The starting design was a 79-residue helical minibinder set against a cyanobacterial SPOR domain-containing protein.

Target: MTYREKLHPWCVVWDGPNCRSVAVGRYRHRQDAEARVRTLGRQKPESSYRLLFDAAGTYPNGDPAPN

Starting design: SNKMSKKEREKYEKIFAEIILEAMKKLERLKKQPKSPETLEKIEVIEDLIEDIIRSFKYGLPSEMPSIVKFYKDILKDL

Here is the predicted structure of the unmutated complex.
């Protein structure tokens, strides 16, 4: 992971079935992640999206589409 | 919004000021080196990092502060 990739710790996470969670967006600024969570919540109200500071890169990048 | 106590805010203000000072010192040292592509990239990263530290302190929630501090300290150690 490059230094520039590491500079996006503000993460939007989709919580899927079977305790699977993936990063659907990473941002430099908290406000951009907040805006994305709001947009996704309007577009996909039945899905679970949350904002967090993912310093360790815990959540793999992924697609919220069903398995 | 930031709802830290006054004492807690003063603690993190000092911590973030120290992190920013360290970043500025590294930036100064890098600017004295020959401008290889790698050195130029590190300069850009540190300049962005300083901005990002300030914004993360300003807009981050109190519960996020320990993770934010660790994150930026760890990046600086690698640069």
């Amino acid at each position: 992971m490059t230094y520039r990739e590491k500079l996006h710790p503000w993460c939007v996470v989709w919580d899927g079935p079977n305790c699977r969670s993936v990063a659907v967006g990473r941002y430099r600024h908290r406000q951009d992640a907040e805006a994305r969570v709001r947009t996704l919540g309007r577009q996909k109200p039945e899905s679970s999206y949350r904002l967090l500071f993912d310093a360790a890169g815990t959540y793999p990048n992924g697609d919220p589409a069903p398995n | 919004s930031n709802k830290m106590s006054k004492k807690e805010r003063e603690k993190y203000e000092k911590i973030f000021a120290e992190i920013i000072l360290e970043a500025m010192k590294k930036l100064e040292r890098l600017k004295k080196q020959p401008k290889s592509p790698e050195t130029l990239e590190k300069i850009e990263v540190i300049e962005d990092l300083i901005e990002d530290i300030i914004r993360s302190f300003k807009y981050g929630l109190p519960s996020e502060m320990p993770s934010i501090v660790k994150f930026y300290k760890d990046i600086l150690k690698d640069l």

The binder's second helix laid Glu44, Asp48, Glu51 and Asp52 against target Arg4 and Arg28. Its third helix packed Ile68 and Phe71 onto a patch including target Pro9, Trp10 and Phe53, with salt bridges on either side, from Glu64 to target Arg30 and from Asp78 to target Lys6.

All structures and effects on binding here were computed, not measured. Each mutant was compared with the reference, the best design up to that point.

## Mutant 1

With D48N, R55N and E64R, the predicted grip on the target was far looser. No reliable pose emerged. Asp48 had paired with target Arg4 and Arg28, Glu64 with Arg30, and Arg55 had touched target His29. Removing one acid and reversing another probably suited this positive surface poorly.

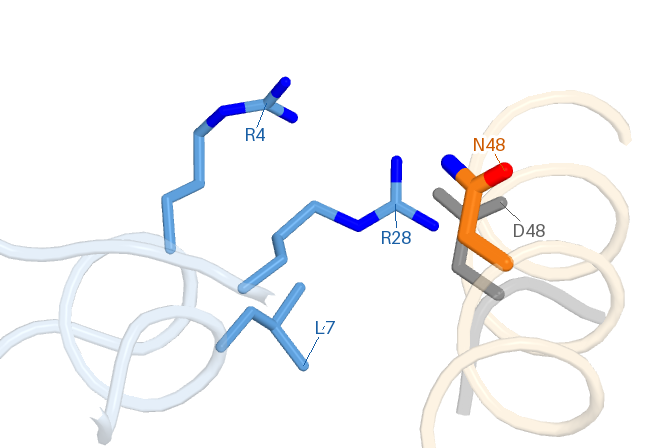
D48N near target Arg4, Leu7 and Arg28, with the old side chain gray, the new one orange and target residues blue. Dashes in these pictures mark polar contacts in a single prediction; the description keeps to bonds found in a majority of the models.

## Mutant 2

Carrying G60E and D78K, the binder underperformed the reference in the prediction. Its placement was uncertain. Gly60 had only grazed the target, but Asp78 had held target Tyr3 and Lys6, and a lysine there might repel Lys6.

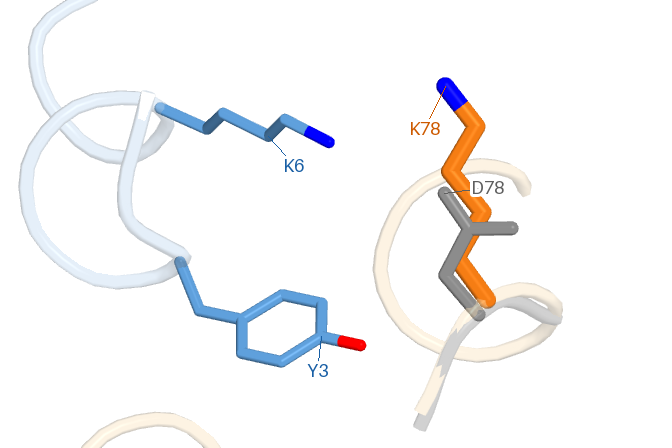
D78K beside target Tyr3 and Lys6.

## Mutant 3

With E64D and I68V included, the binder was expected to trail the reference. The pose was again unresolved. Both edits preserved chemical character but removed a carbon, so Asp64 may have fallen short of target Trp10 and Arg30, and Val68 of Trp10 and Phe53.

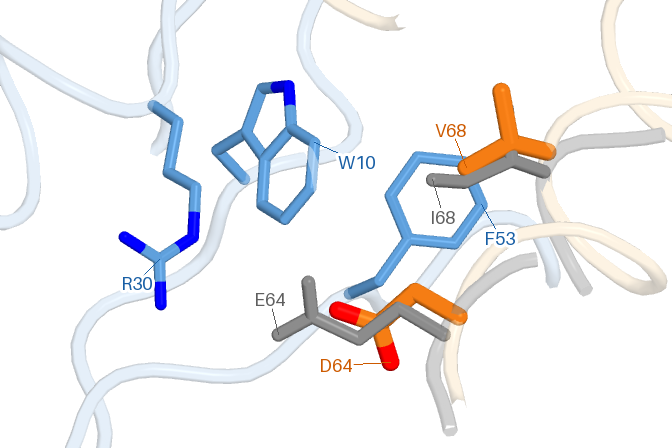
I68V and E64D with target Trp10, Arg30 and Phe53.

## Mutant 4

Introducing R55F and E64T lowered predicted binding. Phe55 kept the contact with target His29 and added Gln31. Thr64 still touched target Trp10 but had no charge to pair with Arg30, a loss that plausibly outweighed the new packing.

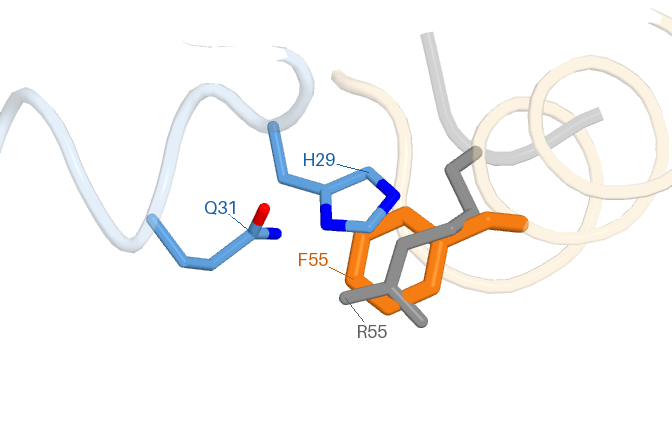
R55F beside target His29 and Gln31.

## Mutant 5

For K42R and S56N, the computed verdict was improvement. Ser56 had hydrogen-bonded to target Trp10; the larger Asn56 kept that bond and also packed against the ring. Arg42 merely brushed target Tyr3, where Lys42 had made no lasting contact. Asn56 seemed the likelier contributor, though neither was tested alone. Both edits entered the reference.

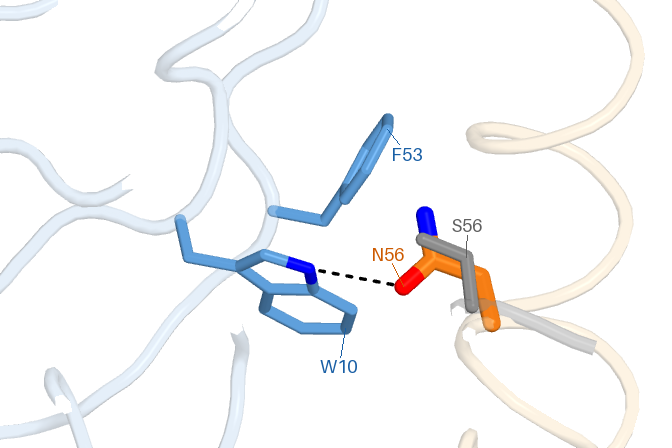
S56N with target Trp10 and Phe53.

## Mutant 6

The D48L and F71H mutant's modelled grip was about as tight as before. Leu48 gave up salt bridges to target Arg4 and Arg28, packing instead against Leu7 and Arg28. His71 retained the phenylalanine's contacts, added packing on target Lys6 and hydrogen-bonded to its backbone. Gains and losses may have cancelled, and neither edit was kept.

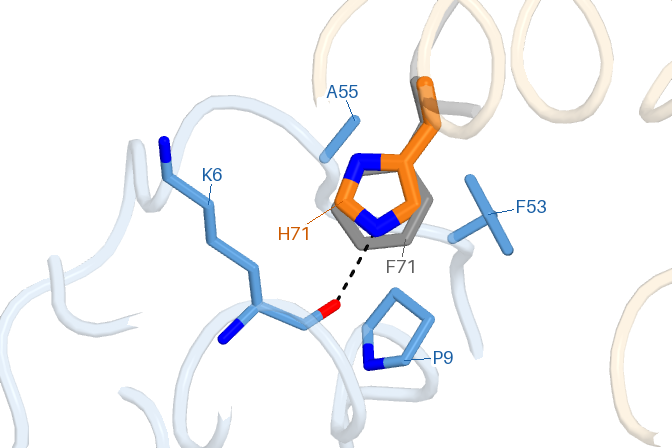
F71H among target Lys6, Pro9, Phe53 and Ala55.

## Mutant 7

Given D48L and G60A, the binder was predicted to outperform the reference. Leu48 again traded salt bridges for packing on target Leu7, which the binder's Val45 now reached too. Ala60 placed a methyl group against target Trp10, which glycine could not do. Since D48L had been neutral with another partner, Ala60 may have made the difference. Both edits were carried forward.

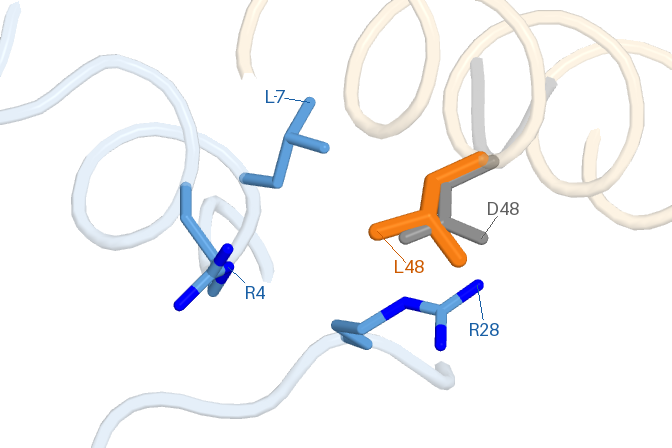
D48L with target Arg4, Leu7 and Arg28.

## Mutant 8

With F71A and I75L in place, the binder fell behind the reference in predicted binding. Ala71 still touched target Phe53 but lost Pro9 and Ala55. Leu75 rested on target Lys6, which Ile75 had only skimmed, but this apparently could not replace the missing ring.

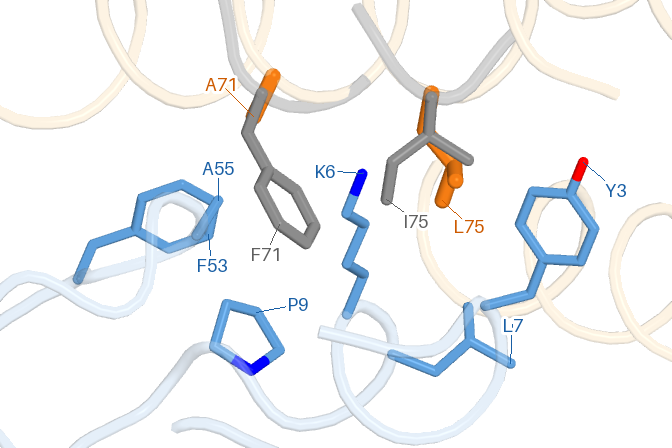
F71A and I75L facing target Tyr3, Lys6, Leu7, Pro9, Phe53 and Ala55.

## Mutant 9

Introducing L48E, Y59H and I75D sharply lowered expected binding. Glu48 kept the leucine's packing and restored a salt bridge to target Arg4, while His59, like Tyr59, hardly touched the target. Asp75 lay against target Lys6 without forming a salt bridge, and the binder's Asp78 lost hold of target Tyr3. An unpaired charge at 75 was one possible cause.

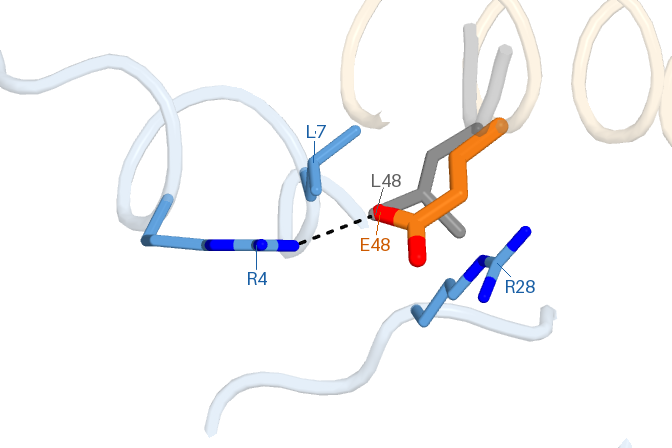
L48E near target Arg4, Leu7 and Arg28.

## Mutant 10

For E41Y and F71L, the predicted verdict was severe impairment. Tyr41 packed against target Tyr3 and Arg4 and hydrogen-bonded to the Tyr3 backbone, where Glu41 had scarcely reached. Leu71 kept the phenylalanine's partners, although the binder's Val45 lost target Leu7. These contacts did not explain so large a drop.

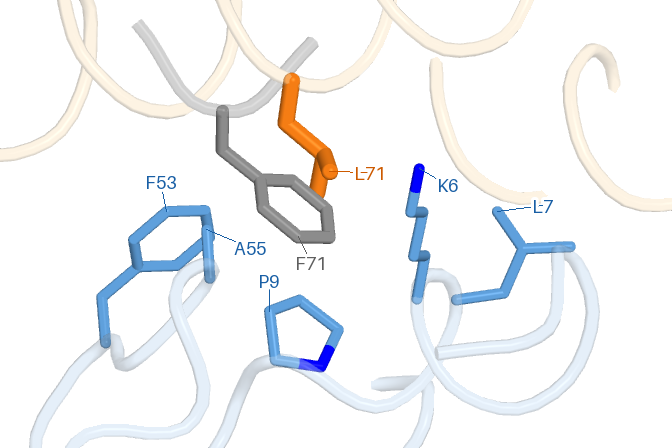
F71L among target Lys6, Leu7, Pro9, Phe53 and Ala55.

## Mutant 11

With I53L, R55M and F71H, the computed grip was tighter than before. Binder position 53 stayed out of contact. Met55 lay against target His29 as arginine had, without bringing positive charge to a basic surface. His71 again hydrogen-bonded to the backbone of target Lys6, a side chain now also engaged by the binder's Ile75 and Asp78, and Asp52 gained a hydrogen bond to target His29. The credit could not be divided, and all three edits joined the reference.

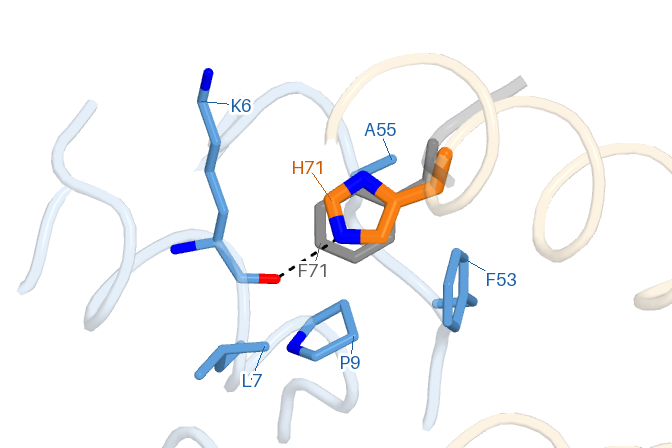
F71H with target Lys6, Leu7, Pro9, Phe53 and Ala55.

## Mutant 12

Bearing E10K and S67A, the binder performed like the reference in the model. Binder position 10, on the first helix, made no steady contact with either charge. Ala67 touched target Phe53 as serine had, suggesting that the hydroxyl was dispensable. The reference was unchanged.

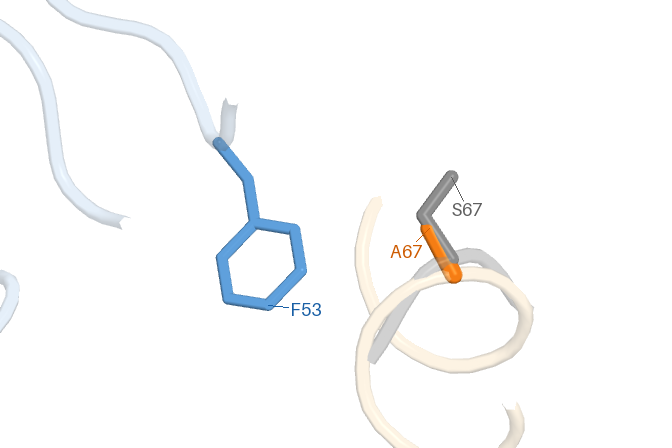
S67A against target Phe53.

## Mutant 13

With E64D, S67N and I68D included, the binder was predicted to fall far behind. No dependable pose was found. The original residues had covered target Trp10 and Phe53 and paired with Arg30. Replacing Ile68 with a charge beside two aromatic rings was probably costly, and Asp64 was again shorter than the glutamate it replaced.

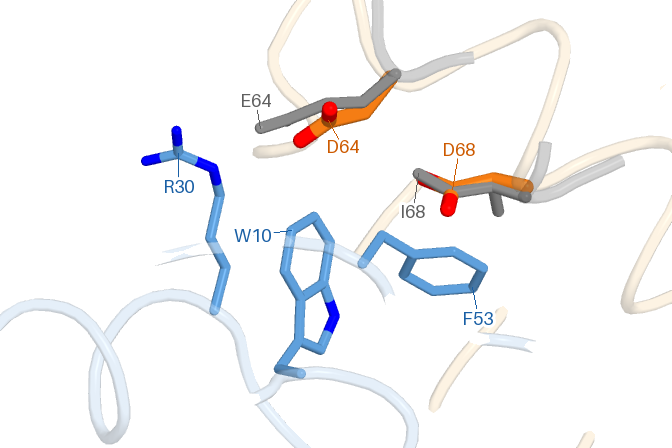
E64D and I68D near target Trp10, Arg30 and Phe53, with the mutant laid onto the earlier design's pose.

## Mutant 14

Introducing V45I, E51P and Y72I reduced modelled binding. Ile45 added target Leu7 to its contact with Tyr3. However, Pro51 lost the salt bridge to target Arg28, and Ile72 lost the tyrosine's contact with target Phe53. Proline, lacking a backbone NH, may also have distorted the second helix.

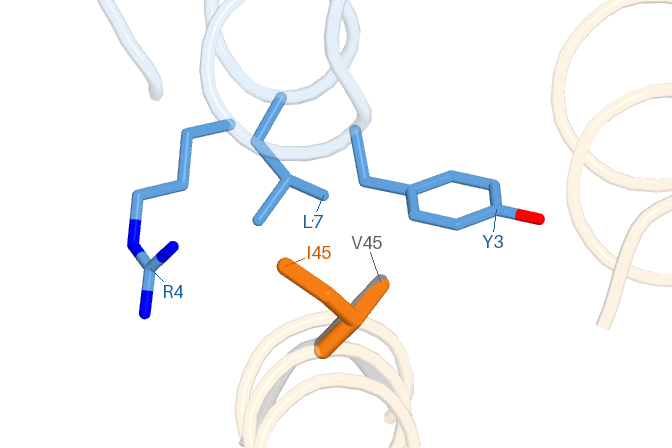
V45I beside target Tyr3, Arg4 and Leu7.

## Mutant 15

For E18K and S67A, the computed verdict was essentially no change. Binder position 18 stayed clear of the target, and Ala67 again preserved the contact with target Phe53. The first helix thus seemed tolerant of a charge reversal at a second site. Neither edit was adopted.

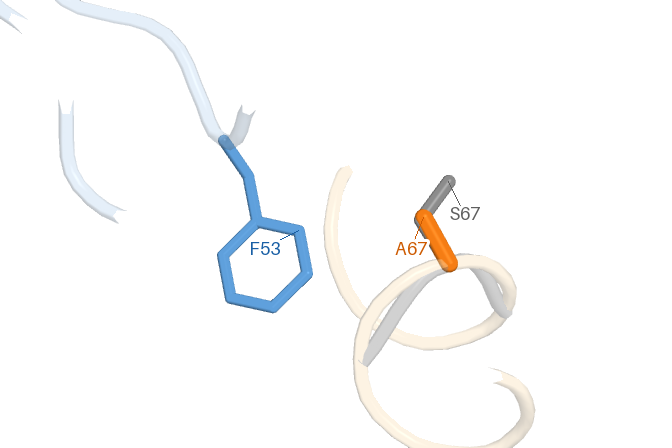
S67A next to target Phe53.

## Mutant 16

The L48W, Y59N and I68L mutant's predicted grip was looser. Trp48 added target Arg4 to the leucine's partners, Asn59 replaced packing on target Gln31 with a hydrogen bond, and Leu68 still touched target Trp10 and Phe53. The binder's Tyr72 shifted from target Phe53 to Leu7, hinting at an altered fit, but the contacts gave no clear cause.

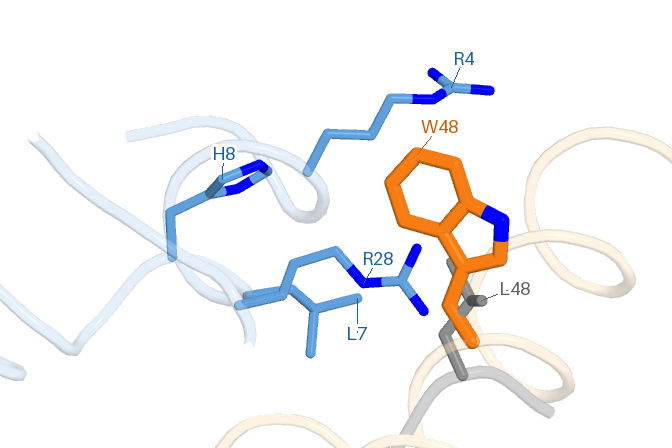
L48W with target Arg4, Leu7, His8 and Arg28.

## What this target wants

The best design was mutant 11, which had accumulated K42R, D48L, I53L, R55M, S56N, G60A and F71H. It was predicted to bind far better than the start, through a confidently modelled interface.

Final design: SNKMSKKEREKYEKIFAEIILEAMKKLERLKKQPKSPETLERIEVIELLIEDLIMNFKYALPSEMPSIVKHYKDILKDL

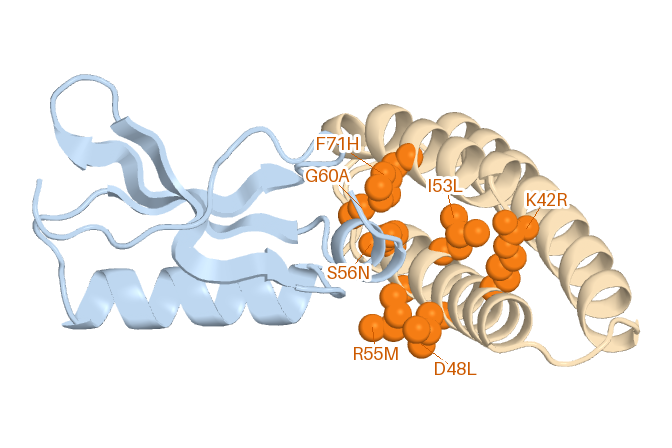
The whole final complex, with the target pale blue, the binder pale orange and side chains that differ from the start as orange spheres.

The predictions favored a binder that covered the target's aromatic patch and met the surrounding positive charges with acids. Target Trp10 was best served by binder Asn56, Ala60 and Ile68, with Glu64 reaching on to target Arg30. Every mutant that replaced Glu64 or Ile68 fared worse, although always alongside other edits. Binder Glu44, Glu51, Asp52 and Asp78 supplied the other salt bridges, to target Arg4, Arg28 and Lys6.

Binder position 48 could trade its acid for leucine against target Leu7, and 55 accepted uncharged methionine against target His29. Position 71 appeared to suit a flat ring, with histidine adding a backbone hydrogen bond, while 67 took serine or alanine.

The predictions argued against positive charge at 64 or 78, shortened side chains at 64 or 68, aspartate at 68 or 75, alanine or leucine at 71, and proline within the second helix. Additional contacts alone did not guarantee better predicted binding.